Q: A lysine on a target loop, right beside two acidic residues, marks a site that also takes in helices and strands. The target is a Dabb family protein from Chloroflexota: MLKHVVMFRFKEDKEATAEELKRRLLALPPQIDVIKGFEVGINLVASARAYDLVLISDFESLKDMQAYQVHPAHQEVGKYTSQVSESIVAVDYEY

The starting binder is an antibody Fv: VH: QVQLVQSGAEVKKPGASVKVSCKASGYDFTKYSYHWVRQAPGQGLEWMGRIGPDYDEPKYAPRLQDRVTMTRDTSTSTVYMELSSLRSEDTAVYYCARLRPLSKAYWGQGTTVTVSS VL: DVVMTQSPLSLPVTLGQPASISCKSSQSYYDEFGFLTVNWFQQRPGQSPRRLIYEISDLDSGVPDRFSGSGSGTDFTLKISRVEAEDVGVYYCMQDVESPYTFGQGTRLEIK

Backbone model:
């Protein structure tokens, strides 16, 4: 199994932006069958090191994660994240 | 309505500093990032940097990072851009802007800074 | 830095005719959640810039629908379907995905 963790820090209007991205991300699992787990969390604690939103997702393999990443529905979310994000970081690991 | 109002024109000598203000009104100042963009006479637009909401560090264009400082004062809804060690090449109109996607962009009226000996 | 290159730099257009401005980036950027995108700005004589387009193709509030944007990868285009006298000015593309954010050098649109 592969865990795909992505954290987003937004340029501005962080609460509204996090809510909108969460809605867009949660629309993906019904459209993308390789997704085996999908959780979106909005940060509660403000600090200089804090990010604004986390995606935690599960796939059976790296190949399946790559299929998810190139899926047209995912790419539409990527257009949104490109315009609103200051920083996007990720950790991918097997478990 | 959203408005960005900048401080007045400045004339400076080489080696001095200038601090330009940009006062926001008509919305919740604290949620947004503010950009500074300058335009030398007869030239195009140059991005200088961005100052974000609370806790976010300002981001500066690398060419300017040793000389530029951006700050904000929440109590007066004002952002500032300070440029030190001025050169004649820093003669320009300086703009502040709010450029959030998915909502209307706003620009200040511009502040002319002239650097001459 | 991502260099944005506009063409043409000077664009004389007959009133009522279409206009097209190209903007090319020195590199594309593709990541899972990141694409190179551009904004388009208009600066009328003696005025502050005004955003026309963000996110390649989305019109800013109050911008007439005769303006449109398109593109992907490294190639982006601003179109005006019918040029009006009020469209005189300088047009800039800008990328705001990779710091430092960078503008194209500008395209001066004039009525013939």
């Amino acid at each position: 199994m592969l865990k795909h963790v992505v954290m987003f820090r937004f340029k501005e209007d962080k609460e509204a932006t996090a809510e909108e991205l969460k809605r867009r991300l949660l629309a993906l699992p019904p459209q993308i069958d390789v997704i085996k787990g999908f959780e979106v969390g909005i940060n509660l604690v403000a600090s200089a090191r804090a990010y604004d939103l986390v995606l935690i997702s599960d796939f059976e393999s790296l190949k399946d994660m790559q299929a998810y990443q190139v899926h047209p529905a995912h790419q539409e979310v990527g257009k949104y994240t490109s315009q609103v994000s200051e920083s996007i970081v990720a950790v991918d690991y097997e478990y | 309505q959203v408005q960005l109002v900048q401080s007045g024109a400045e004339v400076k000598k080489p080696g001095a500093s200038v601090k330009v203000s940009c006062k926001a009104s008509g919305y919740d100042f604290t949620k947004y990032s503010y950009h500074w963009v300058r335009q030398a006479p007869g030239q195009g637009l140059e991005w200088m940097g961005r100052i974000g909401p609370d806790y976010d560090e300002p981001k500066y264009a690398p060419r300017l990072q040793d000389r530029v400082t951006m700050t904000r004062d929440t109590s007066t809804s004002t952002v500032y851009m300070e440029l030190s060690s001025l050169r004649s090449e820093d003669t320009a109109v300086y703009y502040c802007a709010r450029l959030r996607p998915l909502s209307k962009a706003y620009w200040g009226q511009g502040t002319t800074v002239t650097v001459s000996s | 830095d991502v260099v944005m290159t506009q063409s043409p730099l000077s664009l004389p257009v007959t009133l009522g005719q279409p206009a097209s401005i190209s903007c090319k980036s020195s590199q594309s950027y593709y990541d899972e959640f990141g694409f190179l995108t551009v904004n388009w700005f208009q600066q009328r004589p003696g005025q502050s810039p005004r955003r026309l387009i963000y996110e390649i193709s989305d019109l800013d509030s109050g911008v007439p629908d005769r303006f449109s944007g398109s593109g992907s990868g490294t190639d982006f285009t601003l179109k005006i379907s019918r040029v009006e006298a009020e469209d005189v000015g300088v047009y800039y593309c800008m990328q705001d995905v990779e710091s430092p954010y960078t503008f194209g050098q500008g395209t001066r649109l004039e009525i013939k």

How should I read the effects of editing it?

A: As plausible estimates, since structures and binding outcomes alike are computed, not measured. Binder residues carry H: or L: for the heavy or light chain, target residues have no prefix, and numbering is sequential along each chain. Each variant is built on and compared with the reference, the best design so far, and its edits are kept only if it does better.

Q: Suppose H:L102M, L:T37W and L:Y101D were present. Would this be a poorer binder?

A: Yes, a far poorer one is predicted. H:Leu102 originally rests against Tyr80, L:Thr37 grazes Ser82, and L:Tyr101 grazes Lys11 and Glu86. The variant cannot be placed reliably on the target, so contacts cannot explain the loss.

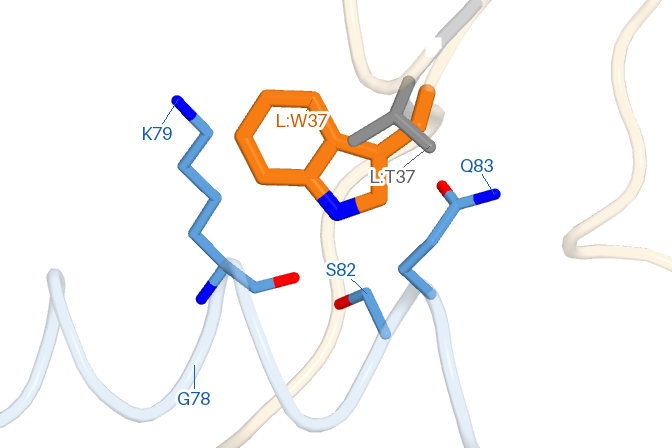
L:T37W, with the old side chain gray, the new one orange, and target residues Gly78, Lys79, Ser82 and Gln83 blue. Throughout, dashed lines are the polar contacts of just the one model drawn; only those that persist from model to model count as bonds in the text.

Q: Would you expect H:S33N with H:S103K to loosen the binder's hold?

A: No, the predicted hold is about unchanged. Like the serine, H:Asn33 hydrogen-bonds to the Lys11 backbone and, through its own backbone, to Glu12. Neither residue at H:103 makes a lasting contact.

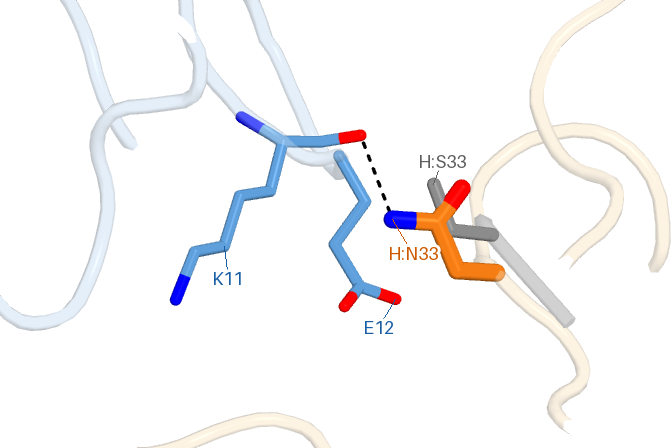
H:S33N beside Lys11 and Glu12.

Q: Does binding get worse or better with H:Y55D, L:G34R and L:F35I?

A: Much better, by prediction, and this becomes the reference. H:Asp55 gives up the tyrosine's packing on Ala46, Ser47 and Ala48, while L:Arg34, like the glycine, only brushes the target. L:Ile35 keeps Gly78, Lys79 and Ser82 but leaves Gln75. Elsewhere, H:Pro101 gains packing against Val84, H:Leu102 against Glu20 and L:Thr37 against Lys79, although H:Asp56 loses its salt bridge to Lys14. The binder may settle more snugly, but no single edit can be credited.

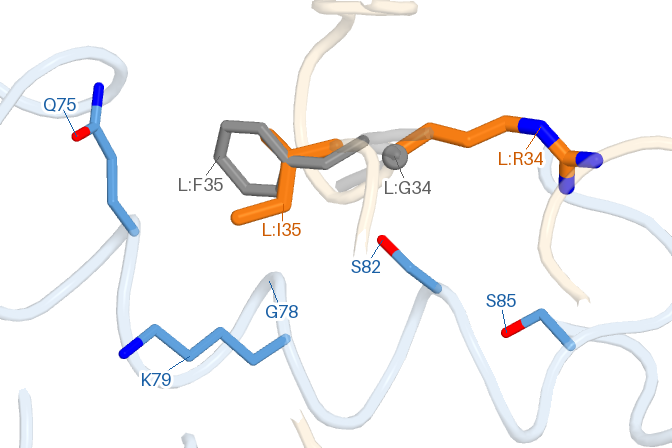
L:F35I and L:G34R with Gln75, Gly78, Lys79, Ser82 and Ser85.

Q: Are L:F33I and L:E55V tolerated without loss of affinity?

A: No, predicted affinity falls sharply. L:Phe33 fills a largely hydrophobic pocket of Val6, Phe8, Leu25, Leu55, His74, Val77 and Thr81, whereas isoleucine reaches only Ile88. L:Val55 also forfeits the glutamate's salt bridge to Arg24. Either loss could matter.

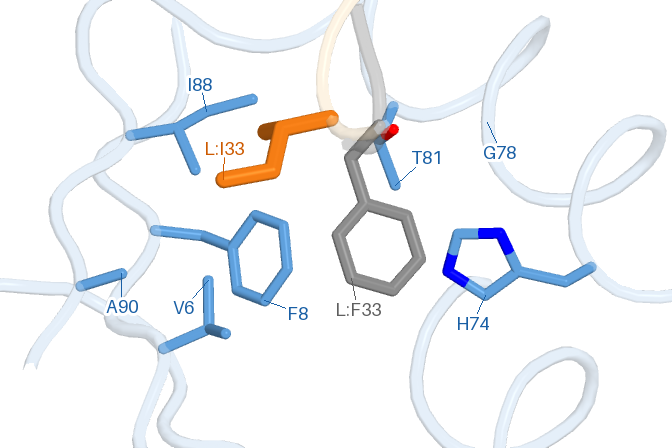
L:F33I with Val6, Phe8, His74, Thr81 and Ile88.

Q: Is the interaction likely to be reinforced by L:F33H, L:E55R and L:Y101S?

A: No, it is predicted to be badly undermined. The original residues supply the pocket packing, the Arg24 bridge and a hydrogen bond to Lys11. No dependable bound structure emerges, so blaming a polar ring in the pocket or repulsion from Arg24 is conjecture.

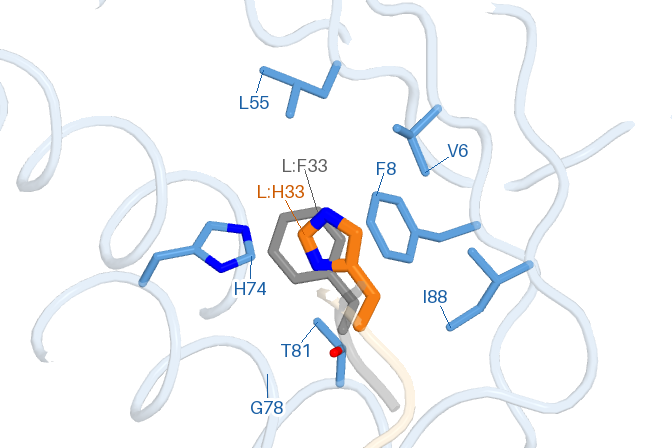
L:F33H with Val6, Phe8, Leu55 and His74.

Q: Rate L:Y30H, L:E32N and L:D96L together: helps, hurts, or neutral?

A: Hurts, in the prediction. L:Glu32 hydrogen-bonds to His4, Gln69 and His74, while the shorter asparagine merely lies against Gln69. L:Leu96 loses the aspartate's hydrogen bond to Gln83, and L:30 has no stable contact either way. The lost polar bonds are the likely cost.

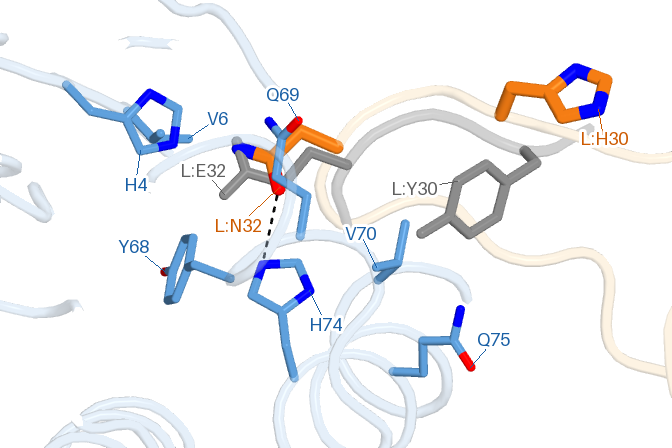
L:E32N and L:Y30H with His4, Gln69, His74 and Gln75.

Q: Suppose L:Y30D and L:F33M were present. Would binding be poorer?

A: Yes, the computed binding is far poorer. L:30 stays disengaged. Methionine keeps the phenylalanine's backbone hydrogen bonds to Thr81 and Ser82 but touches only Phe8, His74 and Ile88, suggesting that a flexible hydrophobic chain cannot replace the ring.

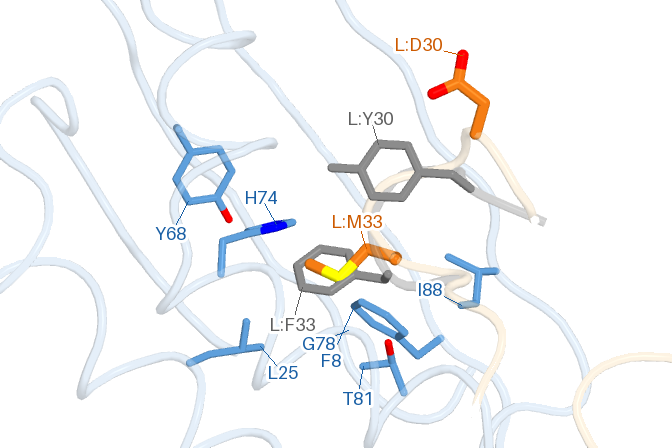
L:F33M and L:Y30D with Phe8, Leu25, His74 and Ile88.

Q: Would you expect L:E32H with L:E55F to loosen the hold?

A: Yes, the modelled hold loosens greatly. L:His32 still bonds to Gln69 but to neither target histidine, and L:Phe55 leans on Tyr80 and Gln83 without bridging to Arg24. Rings seem poor substitutes for these carboxylates.

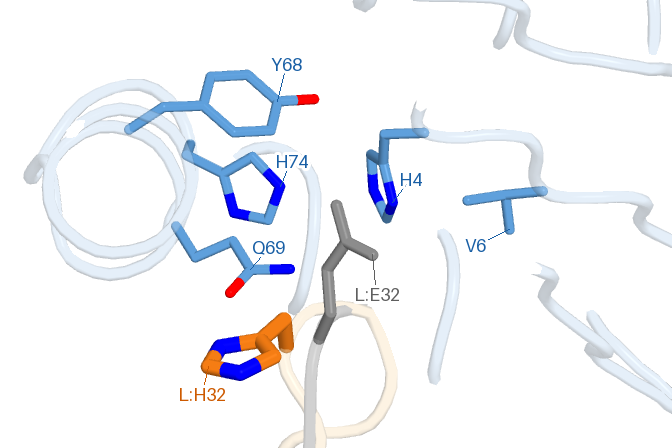
L:E32H with His4, Gln69 and His74.

Q: Can you tell me whether binding gets worse or better with H:P53T, H:L102I and L:E55R?

A: Worse is the expectation. L:Arg55 puts a positive charge near Arg24, probably turning attraction into repulsion. H:Ile102 only skims Tyr80, where leucine sits against both Tyr80 and Glu20. H:Thr53 preserves the proline's contact with Glu12.

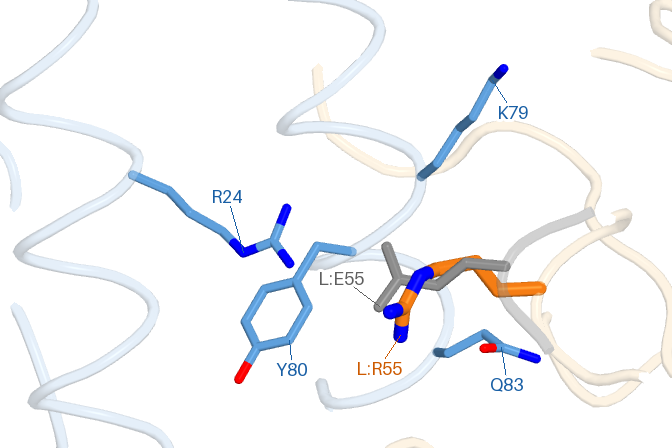
L:E55R with Arg24, Lys79, Tyr80 and Gln83.

Q: Are H:Y32H and L:F33W tolerated without loss of affinity?

A: No, predicted affinity drops. H:His32 stays against Asp13 and adds a hydrogen bond to Glu12. Tryptophan keeps the pocket contacts and adds Ile88, but neighbouring L:Glu32 loses its side-chain hydrogen bonds. Perhaps the larger ring fits only by shifting the loop.

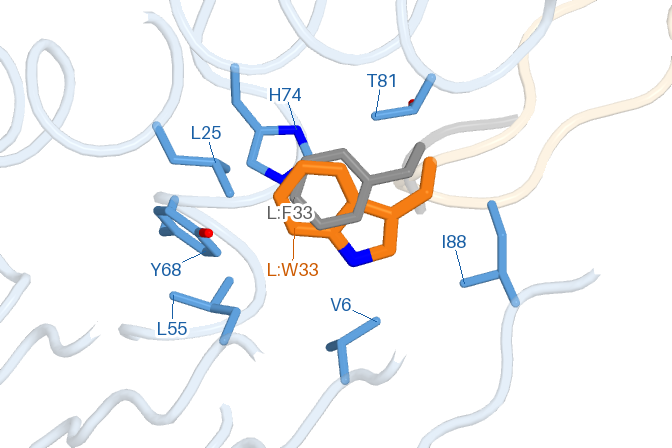
L:F33W with Val6, Leu25, Leu55, His74 and Ile88.

Q: Are H:L102F and L:E32W likely to reinforce the interaction?

A: No, they are expected to weaken it severely. L:Trp32 lies against His4, Met65 and Gln69 with none of the glutamate's hydrogen bonds. H:Phe102 keeps Tyr80 but loses Glu20, and the Arg24 bridge also goes. Bulk apparently cannot make up for polar pairing.

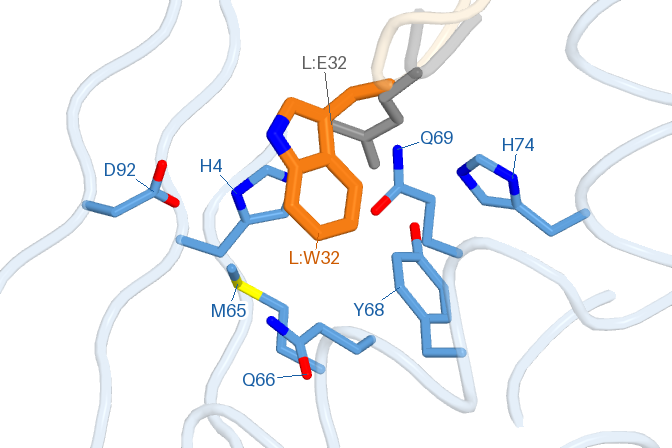
L:E32W with His4, Met65, Gln69 and His74.

Q: Rate L:F33S with L:V97I: helps, hurts, or neutral?

A: Hurts greatly, as modelled. Serine trades the phenylalanine's pocket contacts for Ile88 alone, and L:Glu32 loses its hydrogen bonds, so the ring probably helps position its neighbour. L:Ile97 adds Gln83 to the valine's contact with Ser82.

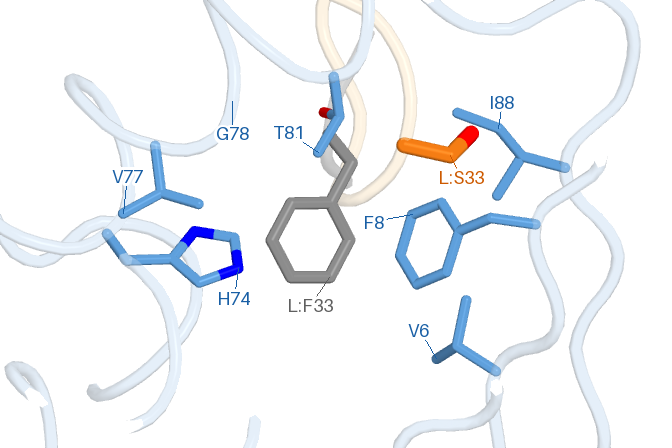
L:F33S with Val6, Phe8, Val77, Thr81 and Ile88.

Q: Suppose the binder carried H:Y32V and H:S33D. Would it be poorer?

A: Yes, it is predicted to be. H:Val32 hardly reaches Asp13, which the tyrosine rests against. H:Asp33 loses the hydrogen bond to the Lys11 backbone and brings negative charge close to Glu12. Since the similarly sized asparagine is tolerated, charge is a plausible culprit.

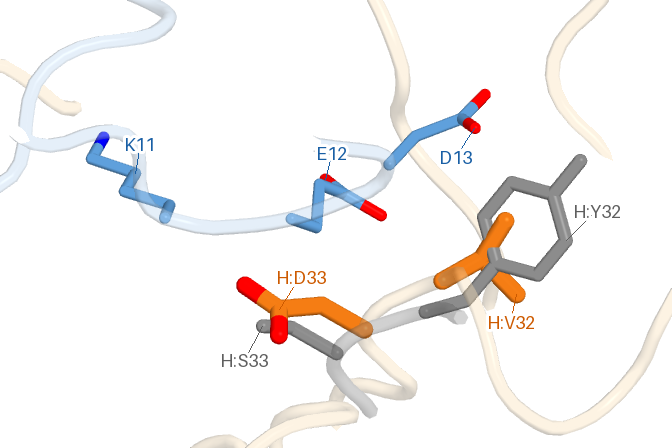
H:S33D and H:Y32V with Lys11, Glu12 and Asp13.

Q: Would you expect L:F33T, L:I35Y and L:D96N to loosen the hold?

A: Yes, the computed hold is much looser. L:Thr33 makes only glancing contacts, probably leaving the pocket unfilled. L:Tyr35 gains a hydrogen bond to the Gln69 backbone but leaves Lys79, and L:Asn96 loses the hydrogen bond to Gln83.

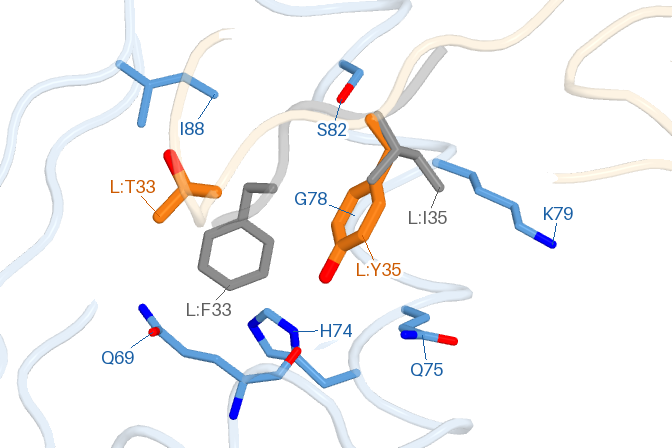
L:F33T and L:I35Y with Gln69, His74, Gln75 and Ser82.

Q: Does binding get worse or better with H:Y32K, L:Y30T and L:E55Y?

A: Worse, by prediction. H:Lys32 adds a salt bridge to Asp13, but H:Arg100 loses its packing there and its hydrogen bond to Thr17. L:Tyr55 stays against Lys79 and Tyr80 without the Arg24 bridge, and L:30 remains uninvolved. The losses presumably outweigh the gains.

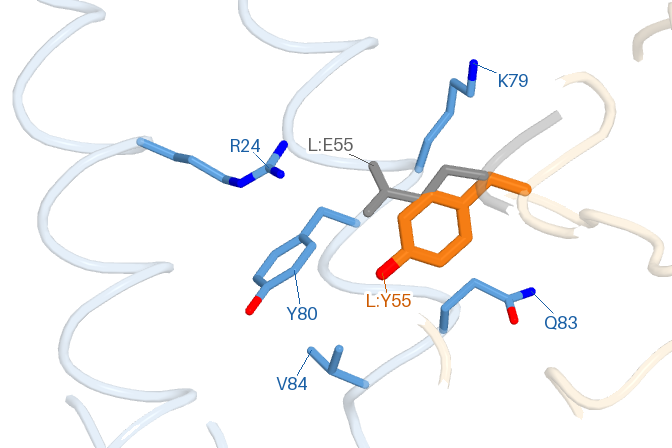
L:E55Y with Arg24, Lys79, Tyr80 and Gln83.

Q: Are L:T37V and L:D58K tolerated without loss of affinity?

A: Yes, and predicted affinity even improves, making this the reference. Valine replaces the threonine's hydroxyl with a methyl, keeping Lys79 and Gln83 and adding Ser82. Neither residue at L:58 steadily touches the target. These small contact changes do not establish which edit helps.

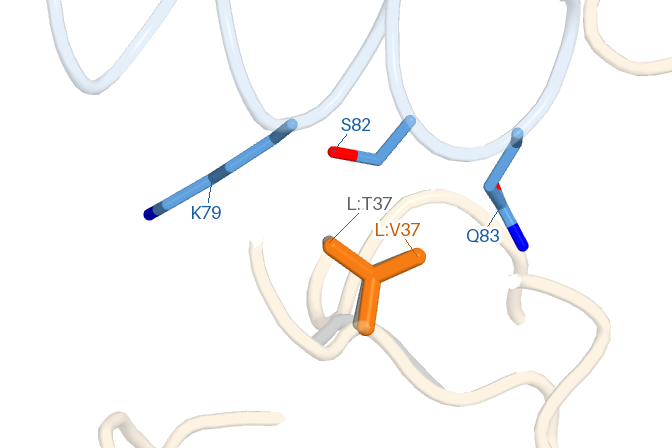
L:T37V with Lys79, Ser82 and Gln83.

Q: Is the interaction likely to be reinforced by H:R100T and L:V37S?

A: No, it is expected to stay about as it is. H:Thr100 exchanges the arginine's Asp13 salt bridge and Thr17 hydrogen bond for a hydrogen bond to Glu12. L:Ser37 keeps only Gln83, so the valine's extra packing may be dispensable, unless the edits offset each other.

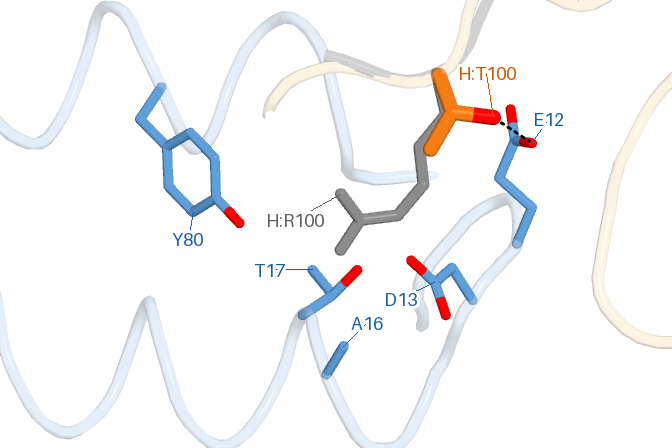
H:R100T with Glu12, Asp13 and Thr17.

Q: Which design comes out best overall?

A: The one carrying H:Y55D, L:G34R, L:F35I, L:T37V and L:D58K. Its interface is confidently modelled, and it is predicted to bind far better than the start: VH: QVQLVQSGAEVKKPGASVKVSCKASGYDFTKYSYHWVRQAPGQGLEWMGRIGPDDDEPKYAPRLQDRVTMTRDTSTSTVYMELSSLRSEDTAVYYCARLRPLSKAYWGQGTTVTVSS VL: DVVMTQSPLSLPVTLGQPASISCKSSQSYYDEFRILVVNWFQQRPGQSPRRLIYEISKLDSGVPDRFSGSGSGTDFTLKISRVEAEDVGVYYCMQDVESPYTFGQGTRLEIK

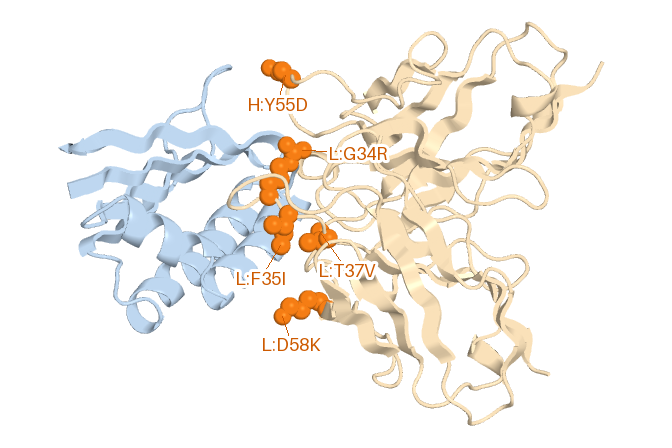
The final complex, with the target pale blue, the binder pale orange, and side chains that differ from the start as orange spheres.

Q: What does this target want from a binder?

A: The predictions favor phenylalanine at L:33 to fill the hydrophobic pocket, glutamate at L:32 to reach His4, Gln69 and His74, and glutamate at L:55 to pair with Arg24. Every variant replacing one of these fares worse, though always alongside other edits.

Around them, the predictions more tentatively favor isoleucine at L:35, a compact residue at L:37, aspartate at L:96 facing Gln83, leucine at H:102 against Tyr80, and a small, neutral hydrogen-bonding residue at H:33. They argue against shrinking or enlarging the pocket ring, trading the key carboxylates for bulk, and placing positive charge by Arg24 or negative charge by Glu12.